# Nanobody swaps against Regulator of ribonuclease activity B

The target was Regulator of ribonuclease activity B from Pseudoalteromonas atlantica.

Target sequence: MSTEEQAEWFEFNQETVEALIEDGSDSTKPHTIEYHFAGDDFDVLEKAAVDAFKAGFEVGDAEELMLDDGGTIFCFDAVVERLLDVDLINADTVKLLAIAQKQNVQFDGWGTYFIES

Starting nanobody, numbered sequentially along the chain: EVQLLESGGGEVQPGGSLRLSCAASGFKFRIYPMSWYRQAPGKQREWVSTISRGGITFYAESVKGRFTISRDNAKNTLYLQMSSLRAEDTAVYYCARISLGGSPSDAPDEDLVWGQGTLVTVKP

Every structure and outcome below was computed, and none was confirmed by experiment.

1. G101→M, in the binder's CDR3, rendered it less potent in predicted binding than the starting design, which remained the reference (the best design so far). Neither version could be placed reliably on the target, so there were no contacts to explain the drop. Methionine adds bulk and restricts a backbone that glycine leaves flexible, and either change could have mattered.

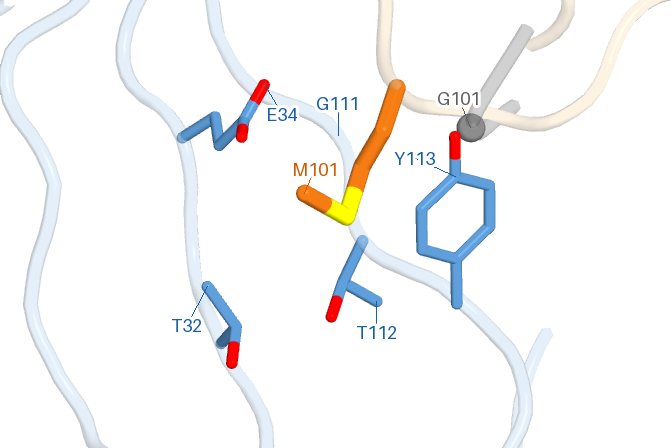
G101→M is shown with the old residue in gray, the new one in orange, and target residues T32, E34, G111, T112 and Y113 in blue. Here and below, any dashes link polar atoms that lie close in one sampled model; some don't hold up in repeat predictions, and the text doesn't count them.

2. The binder bearing G102→V, one position further along CDR3, was predicted to stick to the target about as well as the reference. Its placement was uncertain both before and after the swap, so the result said little about what a branched, hydrophobic side chain would touch there. Glycine was retained.

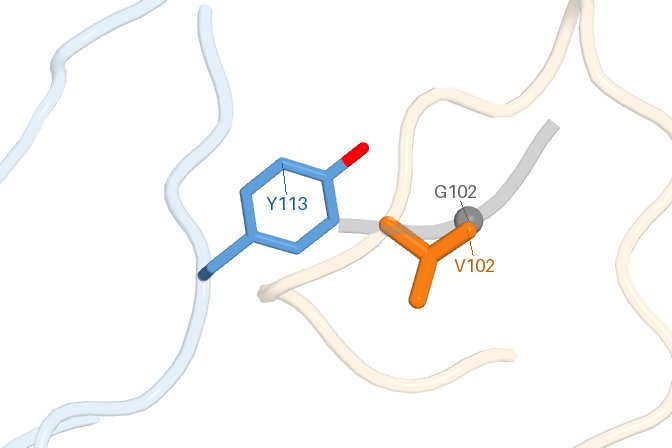
G102→V is shown beside target residue Y113.

3. In the predictions, K28→R in CDR1 appeared to boost binding. Whereas the lysine version had no dependable binding geometry, this mutant settled on the target, with R28 forming salt bridges to target E18 and E22 and resting against A19. Those glutamates lie about one helical turn apart. Since lysine is also positive, the advantage probably came from arginine's longer reach and broad guanidinium group, which can engage two carboxylates at once. This mutant became the reference.

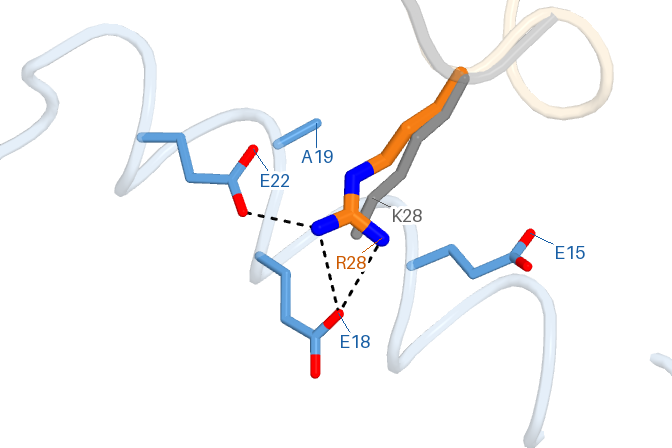
K28→R is shown with target residues E15, E18, A19 and E22.

4. I56→R, in CDR2, made the nanobody a less potent binder in the calculations and was dropped. Isoleucine had lain against Q106 and D108 on a target strand, but with arginine the complex was no longer well defined. A positive charge near an aspartate might look attractive, yet this spot seemed better suited to compact, nonpolar packing than to a long, charged side chain.

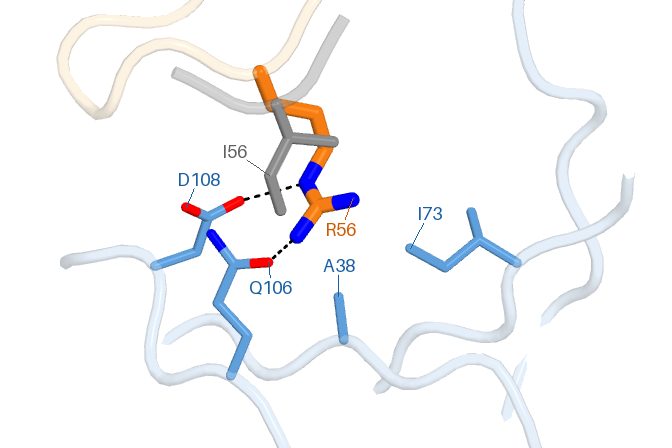
I56→R is shown with target residues A38, I73, Q106 and D108.

5. With F58→I in CDR2, the binder was expected to hold the target about as well as the reference did. Phenylalanine had touched target L65 and I73, while isoleucine touched L65 and M66. Elsewhere, hydrogen bonds appeared from binder Y32 to target D23, between the backbones of binder Y59 and target M66, and from the binder's G102 backbone to target E34. In exchange, binder R30, I31 and K64 lost their packing against target E15, T16 and G70, respectively. The gains and losses may have cancelled out, and the reference kept F58.

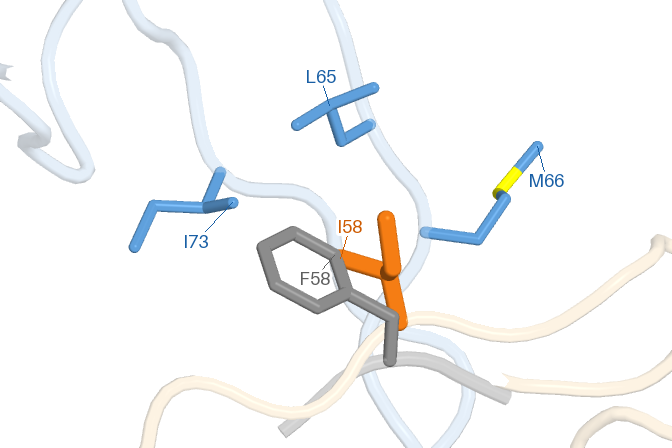
F58→I is shown with target residues L65, M66 and I73.

6. As modelled, L100→Y in CDR3 appeared to compromise binding. Leucine had made a hydrophobic contact with L20 on a target helix, and the tyrosine mutant could not be positioned with any certainty. A plausible reading was that the larger, rigid ring with its polar tip fitted poorly where an aliphatic side chain had sat. The swap was discarded.

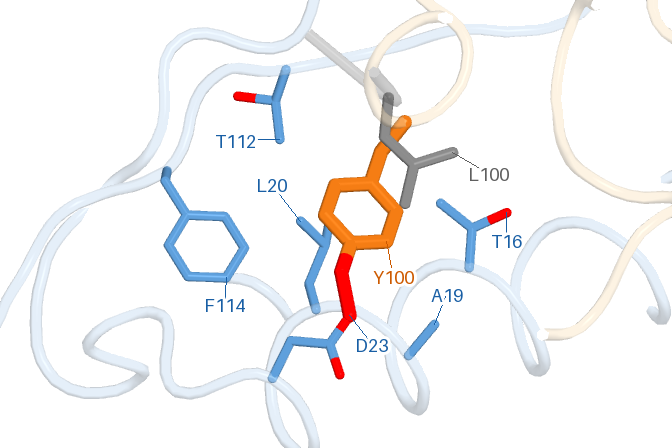
L100→Y is shown with target residues T16, A19, L20, D23, T112 and F114.

7. R30→L, in CDR1, lowered the binder's predicted potency. Arginine had both leaned on target E15 and formed a salt bridge with it, whereas the mutant had no clear docking arrangement. Leucine can supply nonpolar surface but cannot pair with a carboxylate, so losing the charge on this acidic helix was the likely problem. R30 stayed.

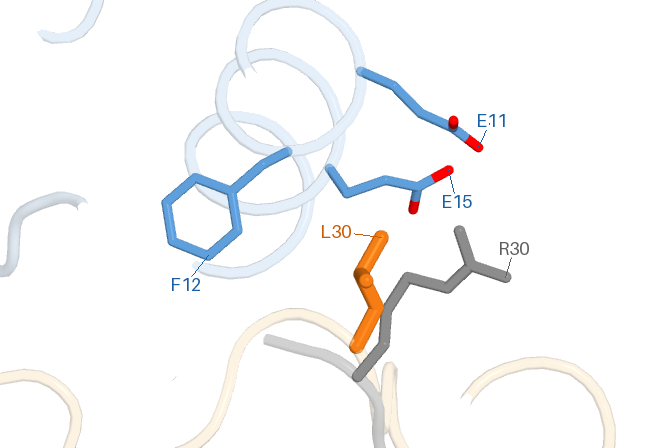
R30→L is shown with target residues E11, F12 and E15.

8. The binder carrying S52→K in CDR2 was computed to stick less well than the reference. Serine had hydrogen-bonded to target D108, and with lysine the binder's position became uncertain. Lysine could in principle form a salt bridge with that aspartate, but it was probably too long for a gap that serine already spanned. The reference was unchanged.

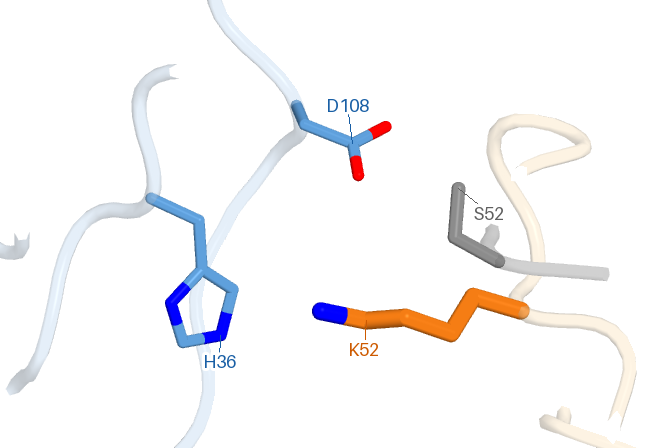
S52→K is shown with target residues H36 and D108.

9. According to the predictions, R53→Y in CDR2 seemed to weaken binding, and it was not kept. Arginine had donated a hydrogen bond to the backbone of target W110. The mutant gave no trustworthy contacts to compare, but a stiff aromatic ring may have been unable to deliver its hydroxyl to the same place without crowding its surroundings.

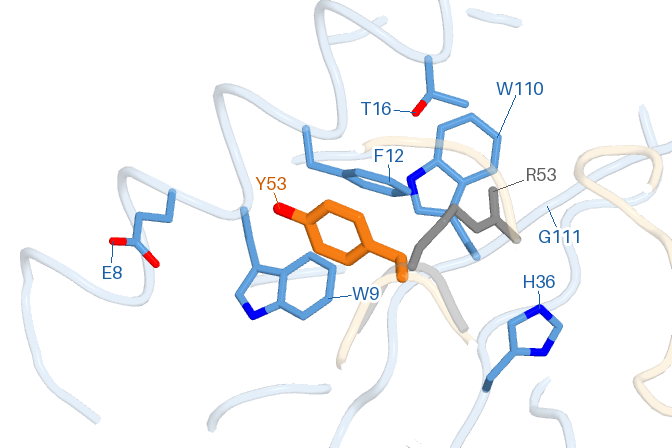
R53→Y is shown with target residues including W9, F12, T16, H36 and W110.

10. L100→I, in CDR3, left the binder neither clearly more nor less potent in predicted binding. Isoleucine preserved the contact with target L20 and added one with T16. Binder R53 also gained packing and a hydrogen bond with target T16, and the binder's G65 backbone bonded to target D68. However, binder I31 came away from target T16, as did binder S105 from target L65. Taken with the tyrosine result, this suggested that position 100 suited a medium-sized aliphatic residue with either branching pattern. L100 was retained.

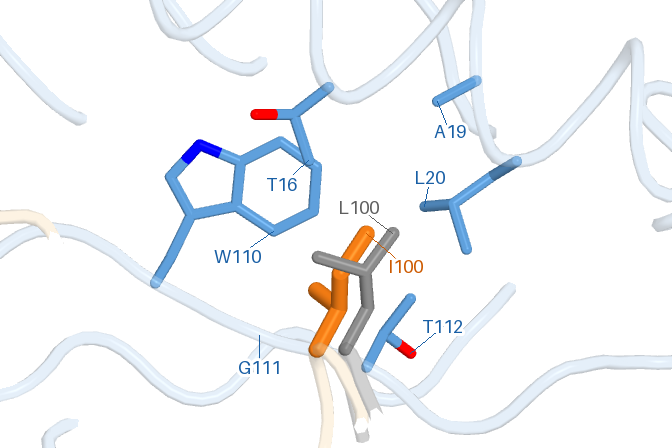
L100→I is shown with target residues T16, A19, L20, W110, G111 and T112.

11. The binder bearing R53→Q in CDR2 was predicted to stick to the target far better than the reference. Glutamine preserved the hydrogen bond to the target's W110 backbone and also nestled against target F12, while K64 in the binder's framework picked up a contact with target L67. Removing the charge was unlikely to be the whole explanation, because tyrosine was also neutral and had fared worse. More likely, a smaller, flexible amide fitted between the target's helix and strand while still satisfying the backbone. The new reference carried K28→R/R53→Q.

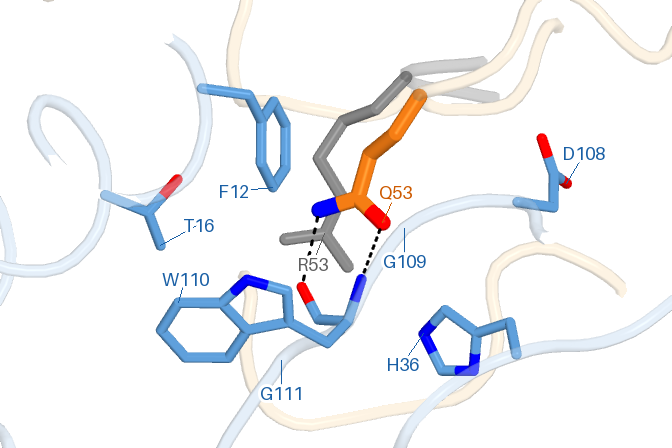
R53→Q is shown with target residues including F12, T16, G109 and W110.

12. In the calculations, F58→Y in CDR2 appeared to strengthen binding. The ring stayed against target L65 but no longer touched I73. Next door, binder Y59 gained a backbone-to-backbone hydrogen bond with target M66, and in CDR3, S105 gained a hydrogen bond to target E63. The added hydroxyl had no evident partner of its own, so the benefit may have come indirectly, through how the binder sat along this strand. The Y59 bond alone was not a sufficient explanation, since it had also appeared with the neutral F58→I swap. The reference became K28→R/R53→Q/F58→Y.

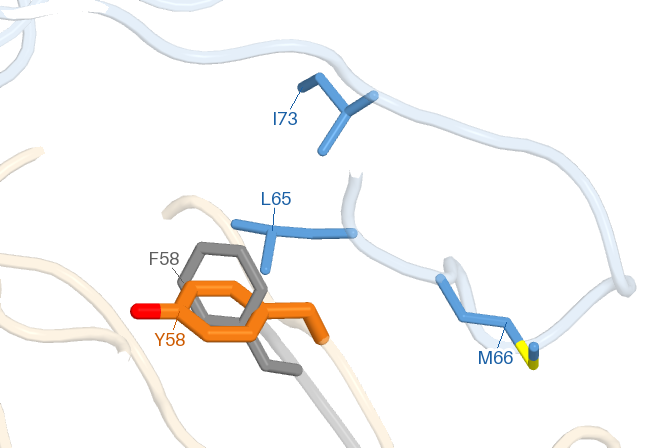
F58→Y is shown with target residues L65, M66 and I73.

13. P104→L, in CDR3, rendered the binder less potent in modelled binding. Proline had sat against target H36, whereas leucine only grazed target L65. Binder Y58 and Y59 gained packing against target M66, as did binder R30 against target E15. At the same time, Y59 lost its backbone bond to target M66 and its contact with D68, and binder Q53 parted from target G109. Proline's ring probably helped to shape the loop as well as touching the target, and the new packing did not appear to compensate. P104 stayed.

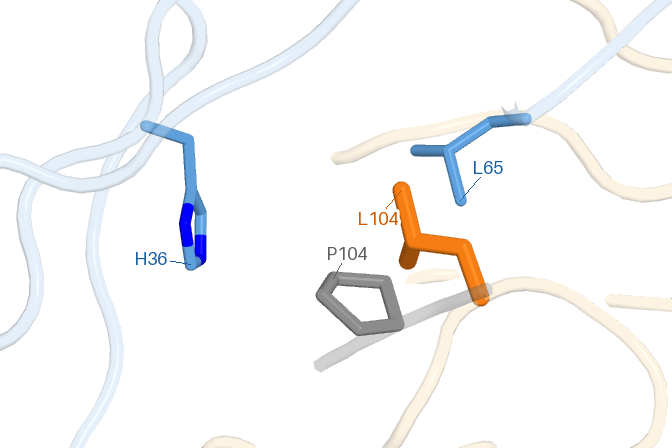
P104→L is shown with target residues H36 and L65.

14. With R28→T in CDR1, the binder was expected to hold the target less well than the reference. Threonine still touched target E15, as arginine did in this reference, but the salt bridges to E18 and E22 were gone. New hydrogen bonds ran from binder Y32 to target D23 and from the binder's G101 backbone to target Y113. Meanwhile, the backbone bonds from binder Y59 and G102 to target M66 and E34 disappeared, along with binder Q53's contact with target G109. A short, neutral side chain apparently could not stand in for arginine's reach and charge, and R28 was kept.

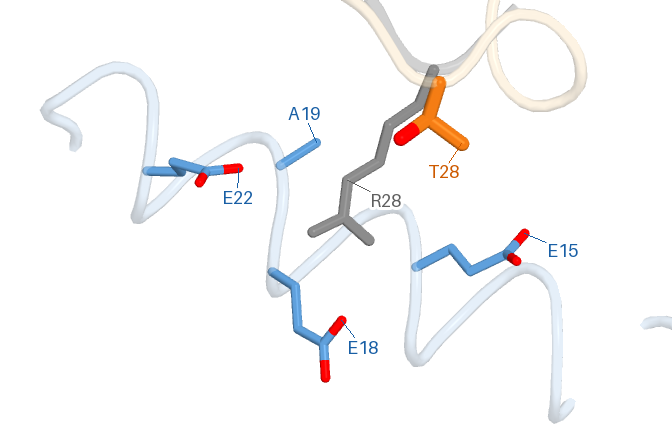
R28→T is shown with target residues E15, E18, A19 and E22.

The best design overall was K28→R/R53→Q/F58→Y, which had a confidently modelled interface and was predicted to bind far better than the starting nanobody.

Final sequence: EVQLLESGGGEVQPGGSLRLSCAASGFRFRIYPMSWYRQAPGKQREWVSTISQGGITYYAESVKGRFTISRDNAKNTLYLQMSSLRAEDTAVYYCARISLGGSPSDAPDEDLVWGQGTLVTVKP

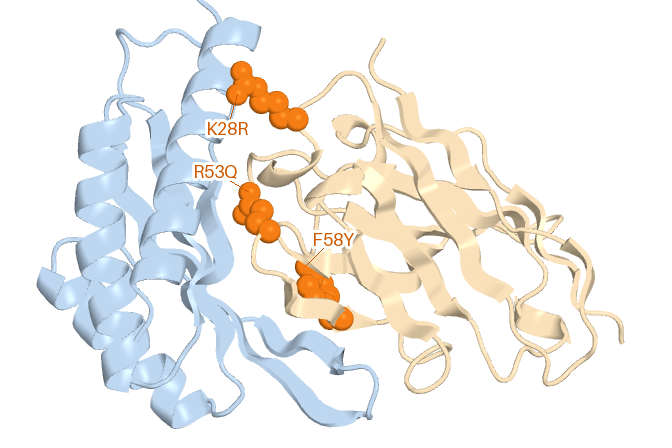
The whole final complex is shown with the target in pale blue, the binder in pale orange, and the side chains from K28→R/R53→Q/F58→Y as orange spheres.

Along the target's acidic helix, the predictions favored long, positive side chains in CDR1. Binder R28 paired with target E18 and E22, where both lysine and threonine did worse. Binder R30 paired with target E15, and binder I31 added nonpolar packing against target F12, E15 and T16.

Around target D108 to W110, the predictions favored modestly sized, uncharged residues in CDR2. Binder S52 and the G54 backbone hydrogen-bonded to target D108, with I56 packed alongside. Binder Q53, which gave the largest predicted gain, joined a bond to the target's W110 backbone with packing on F12 and G109. Against target L65, tyrosine was the best residue tried at binder position 58, and binder Y59, E61, K64 and G65 extended the interface over the target's M66 to G70 stretch.

In CDR3, the predictions favored leucine or isoleucine at position 100 against target L20, and proline at 104 against target H36. The binder's L100 and G101 backbones bonded to target T112, its G102 backbone to target E34, and its S105 to target E63. The swaps to avoid, on this computed evidence, were bulky tyrosines at binder positions 53 and 100, methionine at 101, leucine at 104, removal of either CDR1 arginine, and long, positive side chains at 52 or 56, despite the nearby aspartate on the target.